# Side-chain swaps in a nanobody against a Serratia LuxR-type regulator

The target is a LuxR C-terminal-related transcriptional regulator from Serratia.

Target sequence: MDRDHIKITERERDVLICLSFGMDLSNVASFLDIHRKTASYYKNSIMKRLGFRKTALLLEWLRTESARELIYYN

Starting nanobody, numbered sequentially along the chain: QVQLVETGGGLVQTGGSLRLSCKASGRTSSLFSMGWFRQAPGKERDFVAKIVWRIGLTTYADSVKGRFTISRDNASNMVYLLMNNLKPEDTAVYYCAASRRVSLLNTAESLFDYWGQGTQVTVSS

Folding the sequences together gives this model.
């Protein structure tokens, strides 16, 4: 899927980075100093925008160079 | 309060290497990230490198990527900047900086709350 037209916010990017380091949502929330529901909201929002229907697919995608380019070079 | 003390500056020839060290002391447990900035005479202070303390995520200015490496030693509250393949353009006062702000990739100077007094690096032709 071509995702080079997708813009993500700083907080969405932060959540993706934490997930890419293997954090679960509770750990993401604690690390970023936000509520767990807020972390879940950001995750679900970015999944919808990226076209992922399941968290497992997002986590698999986060290992790819495409994800790295979106997170670190966009 | 947090105090930052830089060491390791000096004079080096083009192509040479230096390692800067920064020791953090005081209330360091709440620091989220540390980094390095530099300021050449007559110029604004520019971002060089940042490390997010707990996870080791690093960010570099484009001008130093591939040549400089930021690293940390959690046990000693030390941050290092290994500078390889130095160029005359790298000549500057280098400042260690630290932030309590929760921000992973943002490198703006305004995010950093604590600053060292700086150490001079001079790269000769």
């Amino acid at each position: 899927m071509d995702r080079d037209h997708i813009k993500i916010t700083e907080r969405e990017r932060d959540v993706l980075i934490c997930l890419s380091f293997g954090m679960d949502l509770s750990n993401v929330a604690s690390f970023l100093d936000i509520h767990r529901k807020t972390a879940s909201y950001y995750k679900n929002s970015i999944m919808k925008r990226l076209g992922f229907r399941k968290t497992a697919l997002l986590l698999e995608w986060l290992r790819t160079e495409s994800a790295r380019e979106l997170i670190y070079y966009n | 309060q947090v105090q930052l003390v830089e060491t390791g500056g000096g004079l080096v020839q083009t192509g040479g290497s230096l390692r800067l060290s920064c020791k953090a002391s005081g209330r360091t447990s709440s620091l989220f990230s540390m980094g390095w900035f530099r300021q050449a005479p007559g110029k604004e202070r520019d971002f060089v490198a940042k490390i997010v303390w707990r996870i080791g995520l690093t960010t570099y200015a484009d001008s130093v990527k591939g040549r400089f490496t930021i690293s940390r030693d959690n046990a000693s509250n030390m941050v290092y900047l290994l500078m390889n393949n130095l160029k005359p353009e790298d000549t500057a006062v280098y400042y260690c900086a630290a932030s309590r702000r929760v921000s992973l990739l943002n490198t703006a100077e305004s995010l950093f709350d604590y600053w060292g007094q700086g150490t001079q690096v001079t790269v000769s032709s």

Every structure and every effect on binding described here is a computed prediction, not a measurement.

## Trial 1

What happens if the nanobody takes W53→L in CDR2 and L104→I in CDR3? It is predicted to bind more tightly, and this variant becomes the baseline, the design on which further swaps are made.

Neither residue at position 53 touches the target steadily, while I104 rests against target D14, I17 and F31 just as leucine does. Isoleucine branches closer to the backbone and may fit better, but the contacts do not explain the gain.

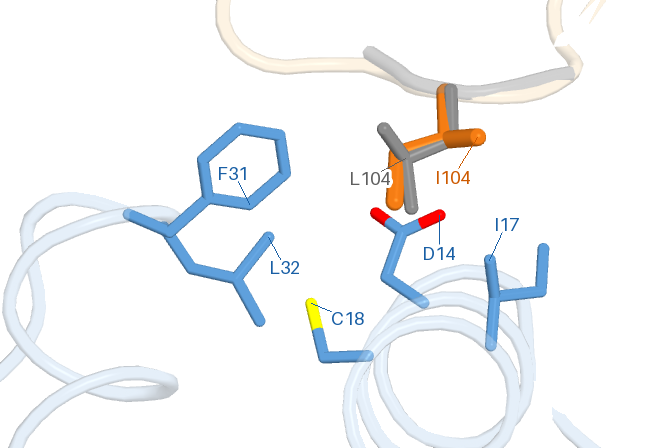
L104→I beside target D14, I17 and F31, with the old side chain gray, the new one orange and target residues blue. Dashes in these pictures mark polar contacts in a single prediction; only those that persist from model to model count as bonds in the text.

## Trial 2

How does the baseline respond to I55→L, L57→A, L105→K and N106→D? The set is expected to reduce affinity sharply and is dropped.

The variant cannot be placed reliably on the target, so only the old contacts offer clues. Binder L57 lies against target F21 and Y72, and binder L105 against R13, I17 and Y72. Alanine may leave the aromatic rings uncovered, while lysine would bring a positive charge near the target's arginine.

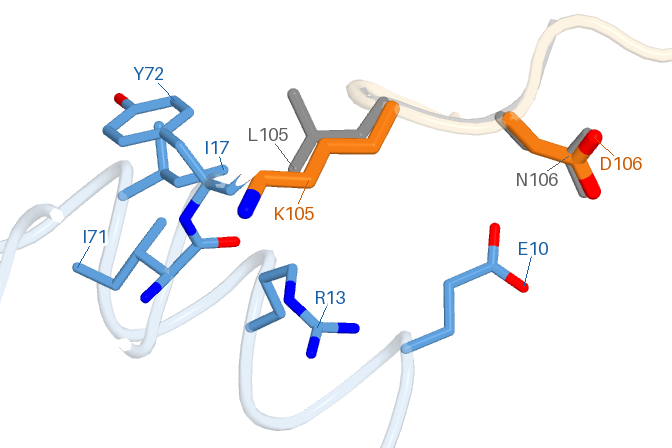
L105→K and N106→D, overlaid on the baseline pose near target E10, R13, I17 and Y72.

## Trial 3

What about F32→Y, R54→G, L57→F and L105→T? This variant is predicted to bind more weakly, and the baseline stays.

Binder Y32 adds a hydrogen bond to the backbone of target F31, F57 extends its reach to target I17 and I71, and binder V52, I104 and N106 gain contacts too. However, G54 only grazes target F31, and T105 gives up target I17 and Y72, though its backbone bonds to D14. The lost packing may outweigh everything gained.

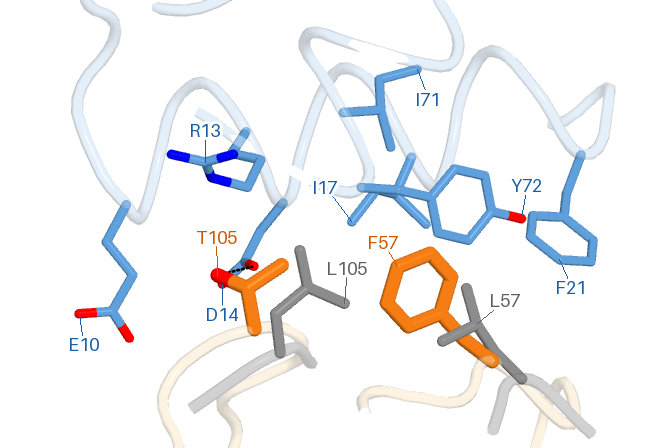
L105→T and L57→F among target R13, D14, I17, F21, I71 and Y72.

## Trial 4

Do F32→I and N106→D make a difference? They are predicted to be very harmful, leaving no dependable binding arrangement, and neither is kept.

In the baseline, binder F32 leans on target F31, and N106 brushes target E10. Isoleucine lacks the flat ring that suits an aromatic partner, and aspartate would set one negative charge beside another. Either could be responsible.

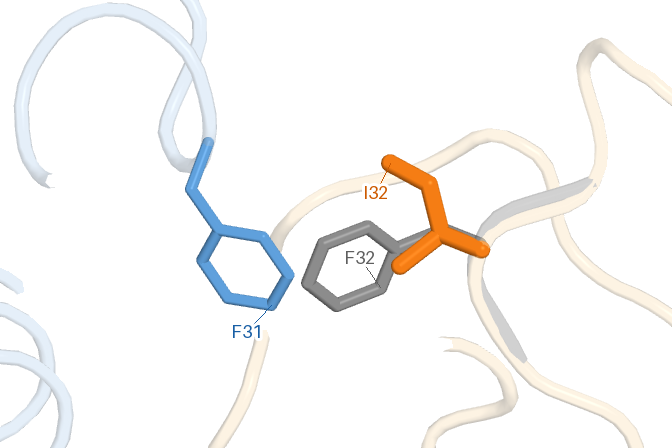
F32→I, superimposed on the baseline pose beside target F31.

## Trial 5

Where do S33→A, R54→Q, I55→L and R101→Y lead? Together they are expected to enhance affinity, and all enter the baseline.

Binder R101 has no steady partner, whereas Y101 hydrogen-bonds to target R11 and D14 and presses against D14 and L32. Q54 keeps target F31, L55 keeps F21 and F31, and binder position 33 still makes no lasting contact. Meanwhile, V102 lets go of target L32, and I104 of target F31. The tyrosine is a plausible source of the gain, though its effect is not isolated.

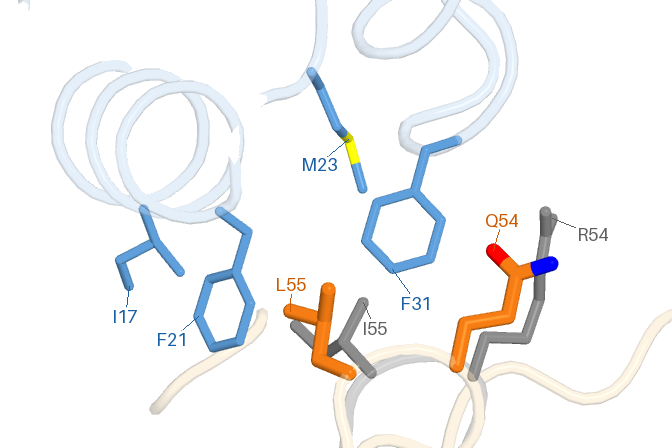
I55→L and R54→Q with target I17, F21, M23 and F31.

## Trial 6

What follows from L55→N with I104→V? Binding is predicted to be much weaker, with no trustworthy placement, so the baseline is unchanged.

Binder L55 covers target F21 and F31, whose nonpolar rings offer little to an asparagine amide. Valine is a carbon smaller than isoleucine and may fill the space against target D14 and I17 less well. Both swaps plausibly erode hydrophobic packing.

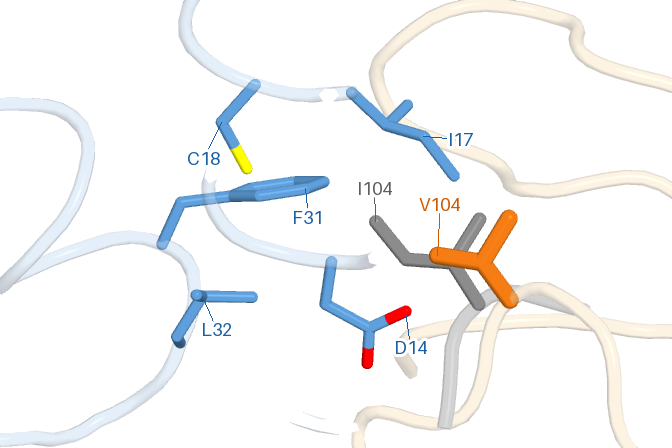
I104→V, laid over the baseline pose near target D14, I17 and C18.

## Trial 7

Suppose F32→N comes with Q54→R, L55→I and I104→L: what then? A large loss of affinity is expected, and the variant is set aside.

No convincing complex emerges. The swaps at 54, 55 and 104 restore residues that all contact the target in the starting design, so suspicion falls on N32, which removes the ring facing target F31. That remains an inference, since the restored residues now have different neighbours.

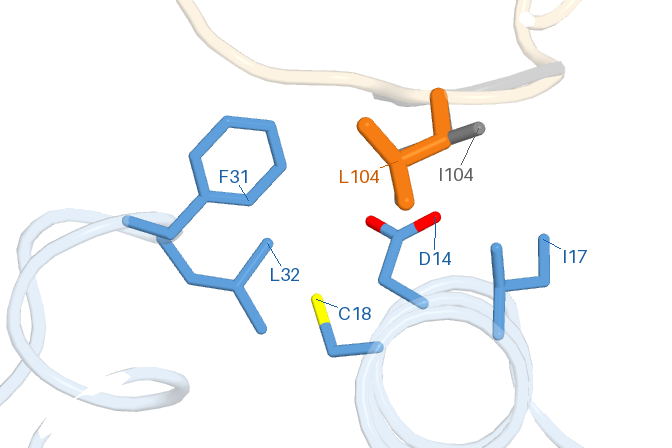
I104→L with target D14, I17, F31 and L32.

## Trial 8

How do L57→F and I104→H fare? The pair is predicted to be severely harmful and is not carried forward.

The nanobody's position on the target becomes uncertain. Phenylalanine at 57 packs against the target in trial 3, which makes histidine the likelier cause. Its polar ring may sit poorly where binder I104 nestles against target D14 and I17.

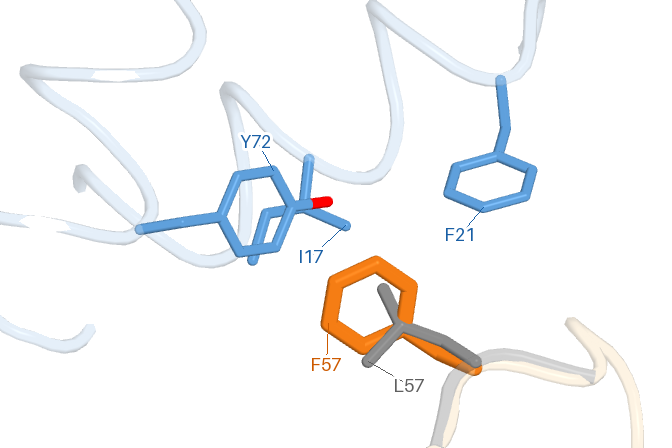
L57→F, overlaid on the baseline pose beside target I17, F21 and Y72.

## Trial 9

What do Y101→K and V102→T do in CDR3? The resulting nanobody is predicted to bind more tightly and becomes the baseline.

K101 gives up the tyrosine's contacts and finds no steady replacement. Next door, V102 only skims target D14, but T102 hydrogen-bonds to target R11 through both backbone and side chain, bonds to the backbone of target L32 and packs against that leucine. Binder I104 now reaches L32 too. Threonine is shaped like valine but carries a hydroxyl, which probably suits this partly polar spot, although the lysine may also contribute.

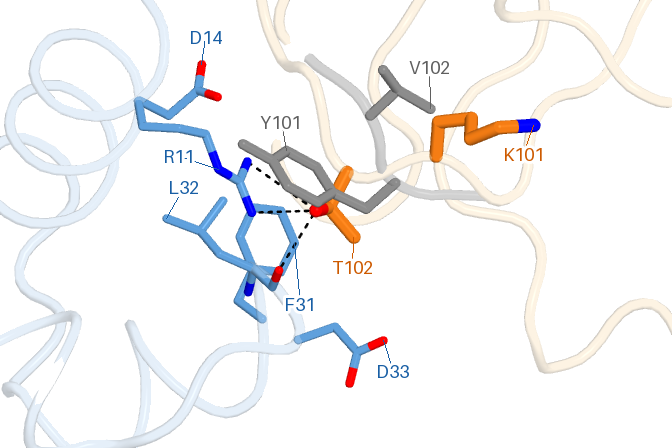
V102→T and Y101→K near target R11, D14 and L32.

## Trial 10

What is the effect of F32→W, L55→A, T102→D and L105→E? They are expected to reduce affinity greatly, and the baseline holds.

Acidic residues might seem natural partners for target R11 and R13, yet no reliable complex results. Binder T102 also touches target L32, and L105 touches I17 and Y72, where a charge may be costly to bury. The larger ring at 32 and smaller side chain at 55 could also upset packing around target F31.

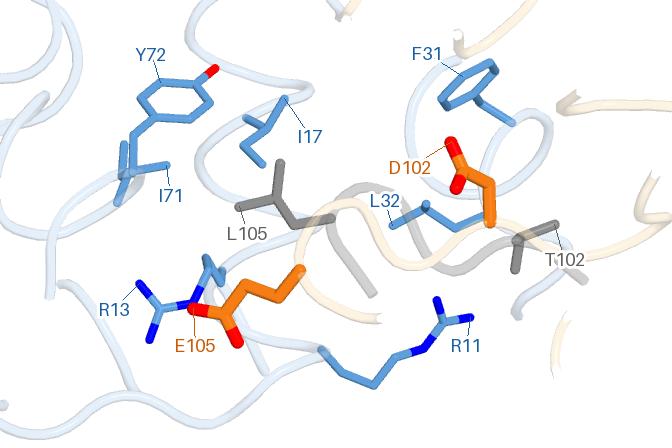
T102→D and L105→E, placed on the baseline pose near target R11, R13, I17 and L32.

## Trial 11

Which way do L57→K and T102→S move the design? It is predicted to bind far more weakly, so both swaps are discarded.

K57 still meets target Y72 but loses F21. S102 preserves the contacts with target L32 and its own backbone bond to target R11, but the side-chain bond to R11 disappears. Lysine may cover aromatic surface poorly, and serine, lacking threonine's methyl, may hold its hydroxyl less firmly in place.

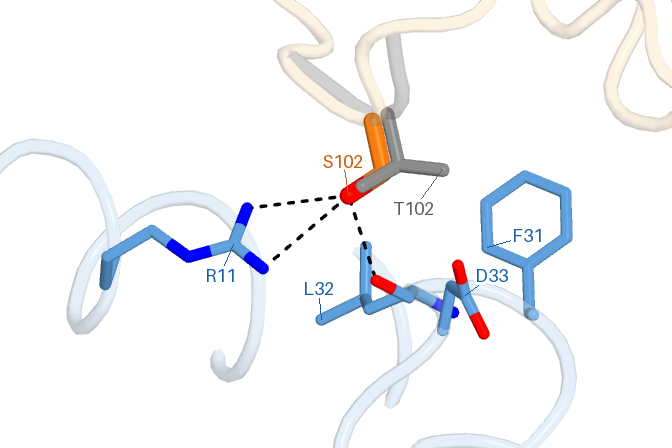
T102→S beside target R11, F31, L32 and D33.

## Trial 12

Does exchanging aliphatic residues, with I104→L and L105→V, matter? The exchange is predicted to be harmful and is not adopted.

L104 keeps target D14 and I17 while trading L32 for F31. The shorter V105 retains target R13 but no longer reaches I17 or Y72, and binder L57 shifts from target F21 to I17. Threonine at 105 loses the same partners in trial 3, suggesting that leucine's reach matters here.

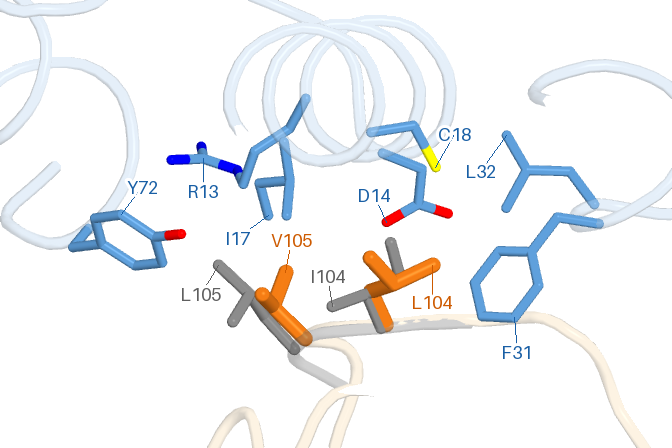
I104→L and L105→V among target R13, D14, I17, F31 and Y72.

## Trial 13

What comes of F32→V, L55→W, T102→S and L105→M? Much weaker binding is predicted, with no settled placement, and the baseline remains.

Valine removes the ring that meets target F31, tryptophan may crowd target F21 and F31, and serine may again lose a bond to target R11. Methionine has the length for binder position 105 but lacks leucine's branched shape. Their separate effects cannot be told apart.

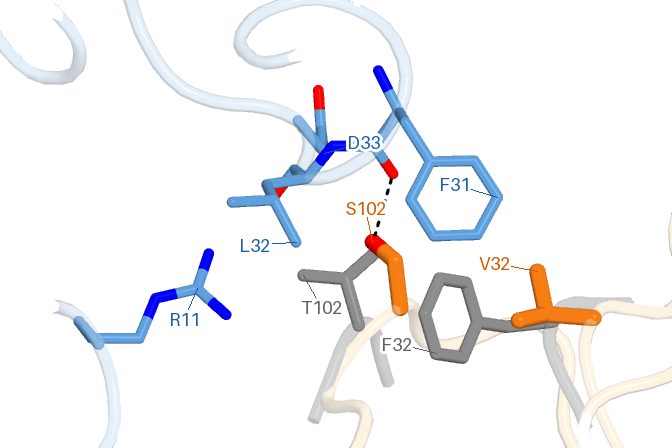
T102→S and F32→V with target R11, F31 and L32.

## Trial 14

And if the swaps are F32→L, L55→F, L57→I and I104→G? Affinity is expected to fall steeply, so none is retained.

The modelled complex is too uncertain to read. Glycine removes the side chain that fits against target D14, I17 and L32, and may loosen CDR3. The other swaps stay hydrophobic but reshape the surface facing target F21, F31 and Y72, which could add to the cost.

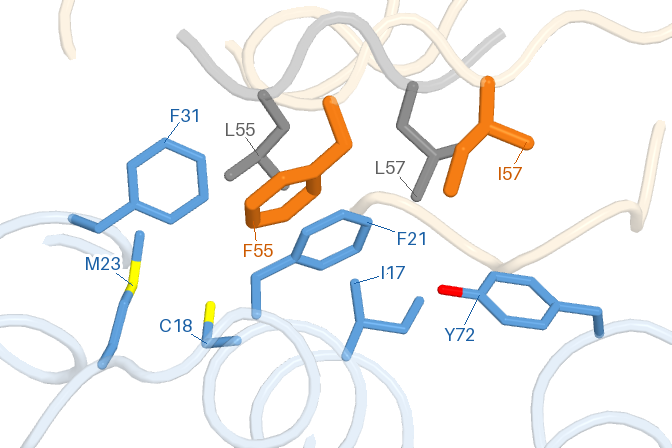
L55→F and L57→I near target I17, F21, F31 and Y72.

## Trial 15

How does the interface take F32→K, L55→E, I104→K and N106→W? This combination is predicted to be highly harmful and is left behind.

No credible arrangement is found. Charges replace the nonpolar side chains that meet target I17, F21, F31 and L32, where shedding their water is probably expensive. Tryptophan also removes the amide of binder N106, which hydrogen-bonds to target E10 in this baseline.

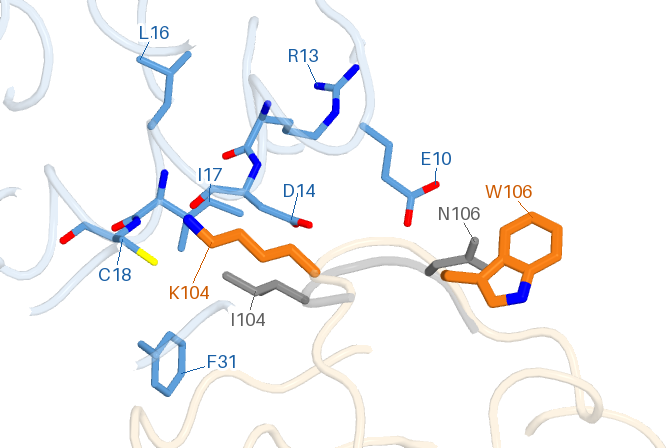
I104→K and N106→W, superimposed on the baseline pose near target E10, R13, D14 and I17.

## Trial 16

What do L55→M and L57→W bring to CDR2? They are predicted to be harmless, leaving binding about the same, and the baseline is not replaced.

M55 keeps target F31 and trades F21 for M23. W57 keeps target F21, loses Y72 and picks up I17 and F31. The hydrophobic patch seems to accept a different division of labour between these side chains, with gains and losses roughly balancing.

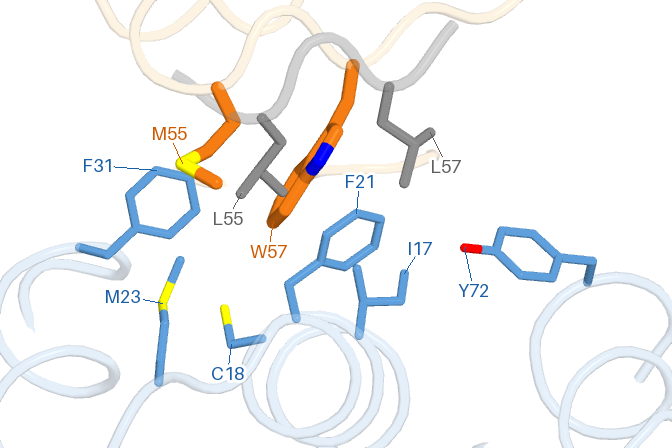
L57→W and L55→M among target I17, F21, M23, F31 and Y72.

## Trial 17

What if L55→M is paired with F32→Y? This pairing is expected to reduce affinity, and the baseline stands.

Y32 still rests on target F31, and M55 spreads across target I17, C18, F21 and F31, but binder Q54 loses its hold on F31. Methionine is tolerated in trial 16, and tyrosine also accompanies a predicted loss in trial 3, so the added hydroxyl is the likelier cause, though it is never tested alone.

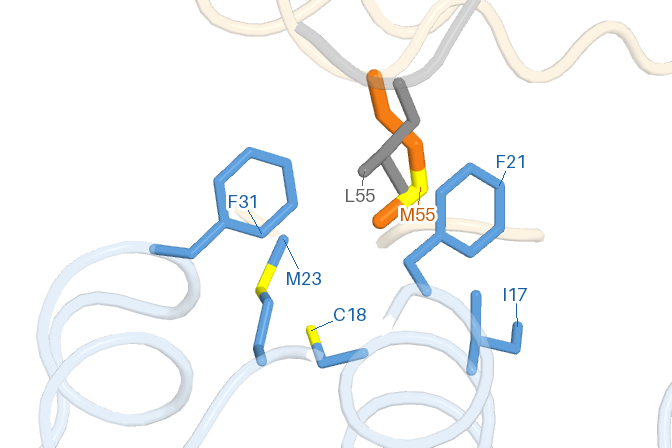
L55→M with target I17, C18, F21 and F31.

## The resulting design and what the target wants

The best design overall comes from trial 9 and is predicted to bind far more tightly than the start, with a confidently modelled interface. It carries S33→A, W53→L, R54→Q, I55→L, R101→K, V102→T and L104→I.

Final sequence: QVQLVETGGGLVQTGGSLRLSCKASGRTSSLFAMGWFRQAPGKERDFVAKIVLQLGLTTYADSVKGRFTISRDNASNMVYLLMNNLKPEDTAVYYCAASRKTSILNTAESLFDYWGQGTQVTVSS

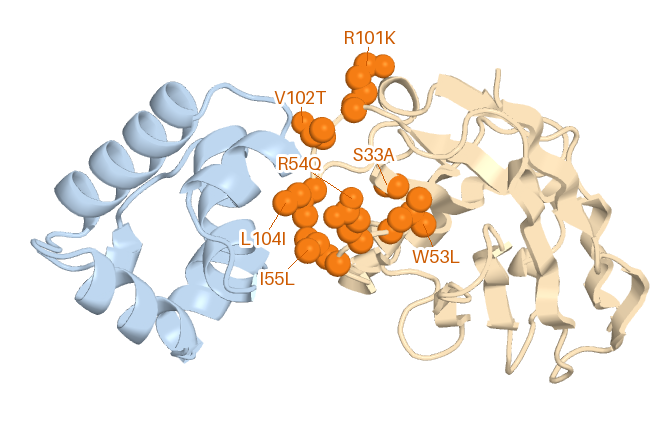
The whole final complex, with the target pale blue, the binder pale orange and side chains that differ from the start as orange spheres.

The predictions favor hydrophobic cover for target I17, F21, F31 and Y72. On the binder, that means phenylalanine at 32 against target F31, with Q54 alongside, and leucines at 55 and 57, for which methionine and tryptophan together are a comparable alternative. In CDR3, they favor isoleucine at 104 against target D14, I17 and L32, and leucine at 105 to span target R13, I17 and Y72.

Around this core, the predictions favor small, neutral hydrogen-bonding residues: binder T102 for target R11 and the L32 backbone, and binder S103 and N106 for target E10.

Because swaps always come in groups, warnings about single positions are inferences. The predictions argue against replacing binder F32, putting charged or strongly polar residues on the hydrophobic patch, shortening the side chains at 55, 57, 102, 104 or 105, and placing an acid at 106 beside target E10. Even hydrophobic substitutes often fare poorly, so the favored side chains match this target in shape as well as chemistry.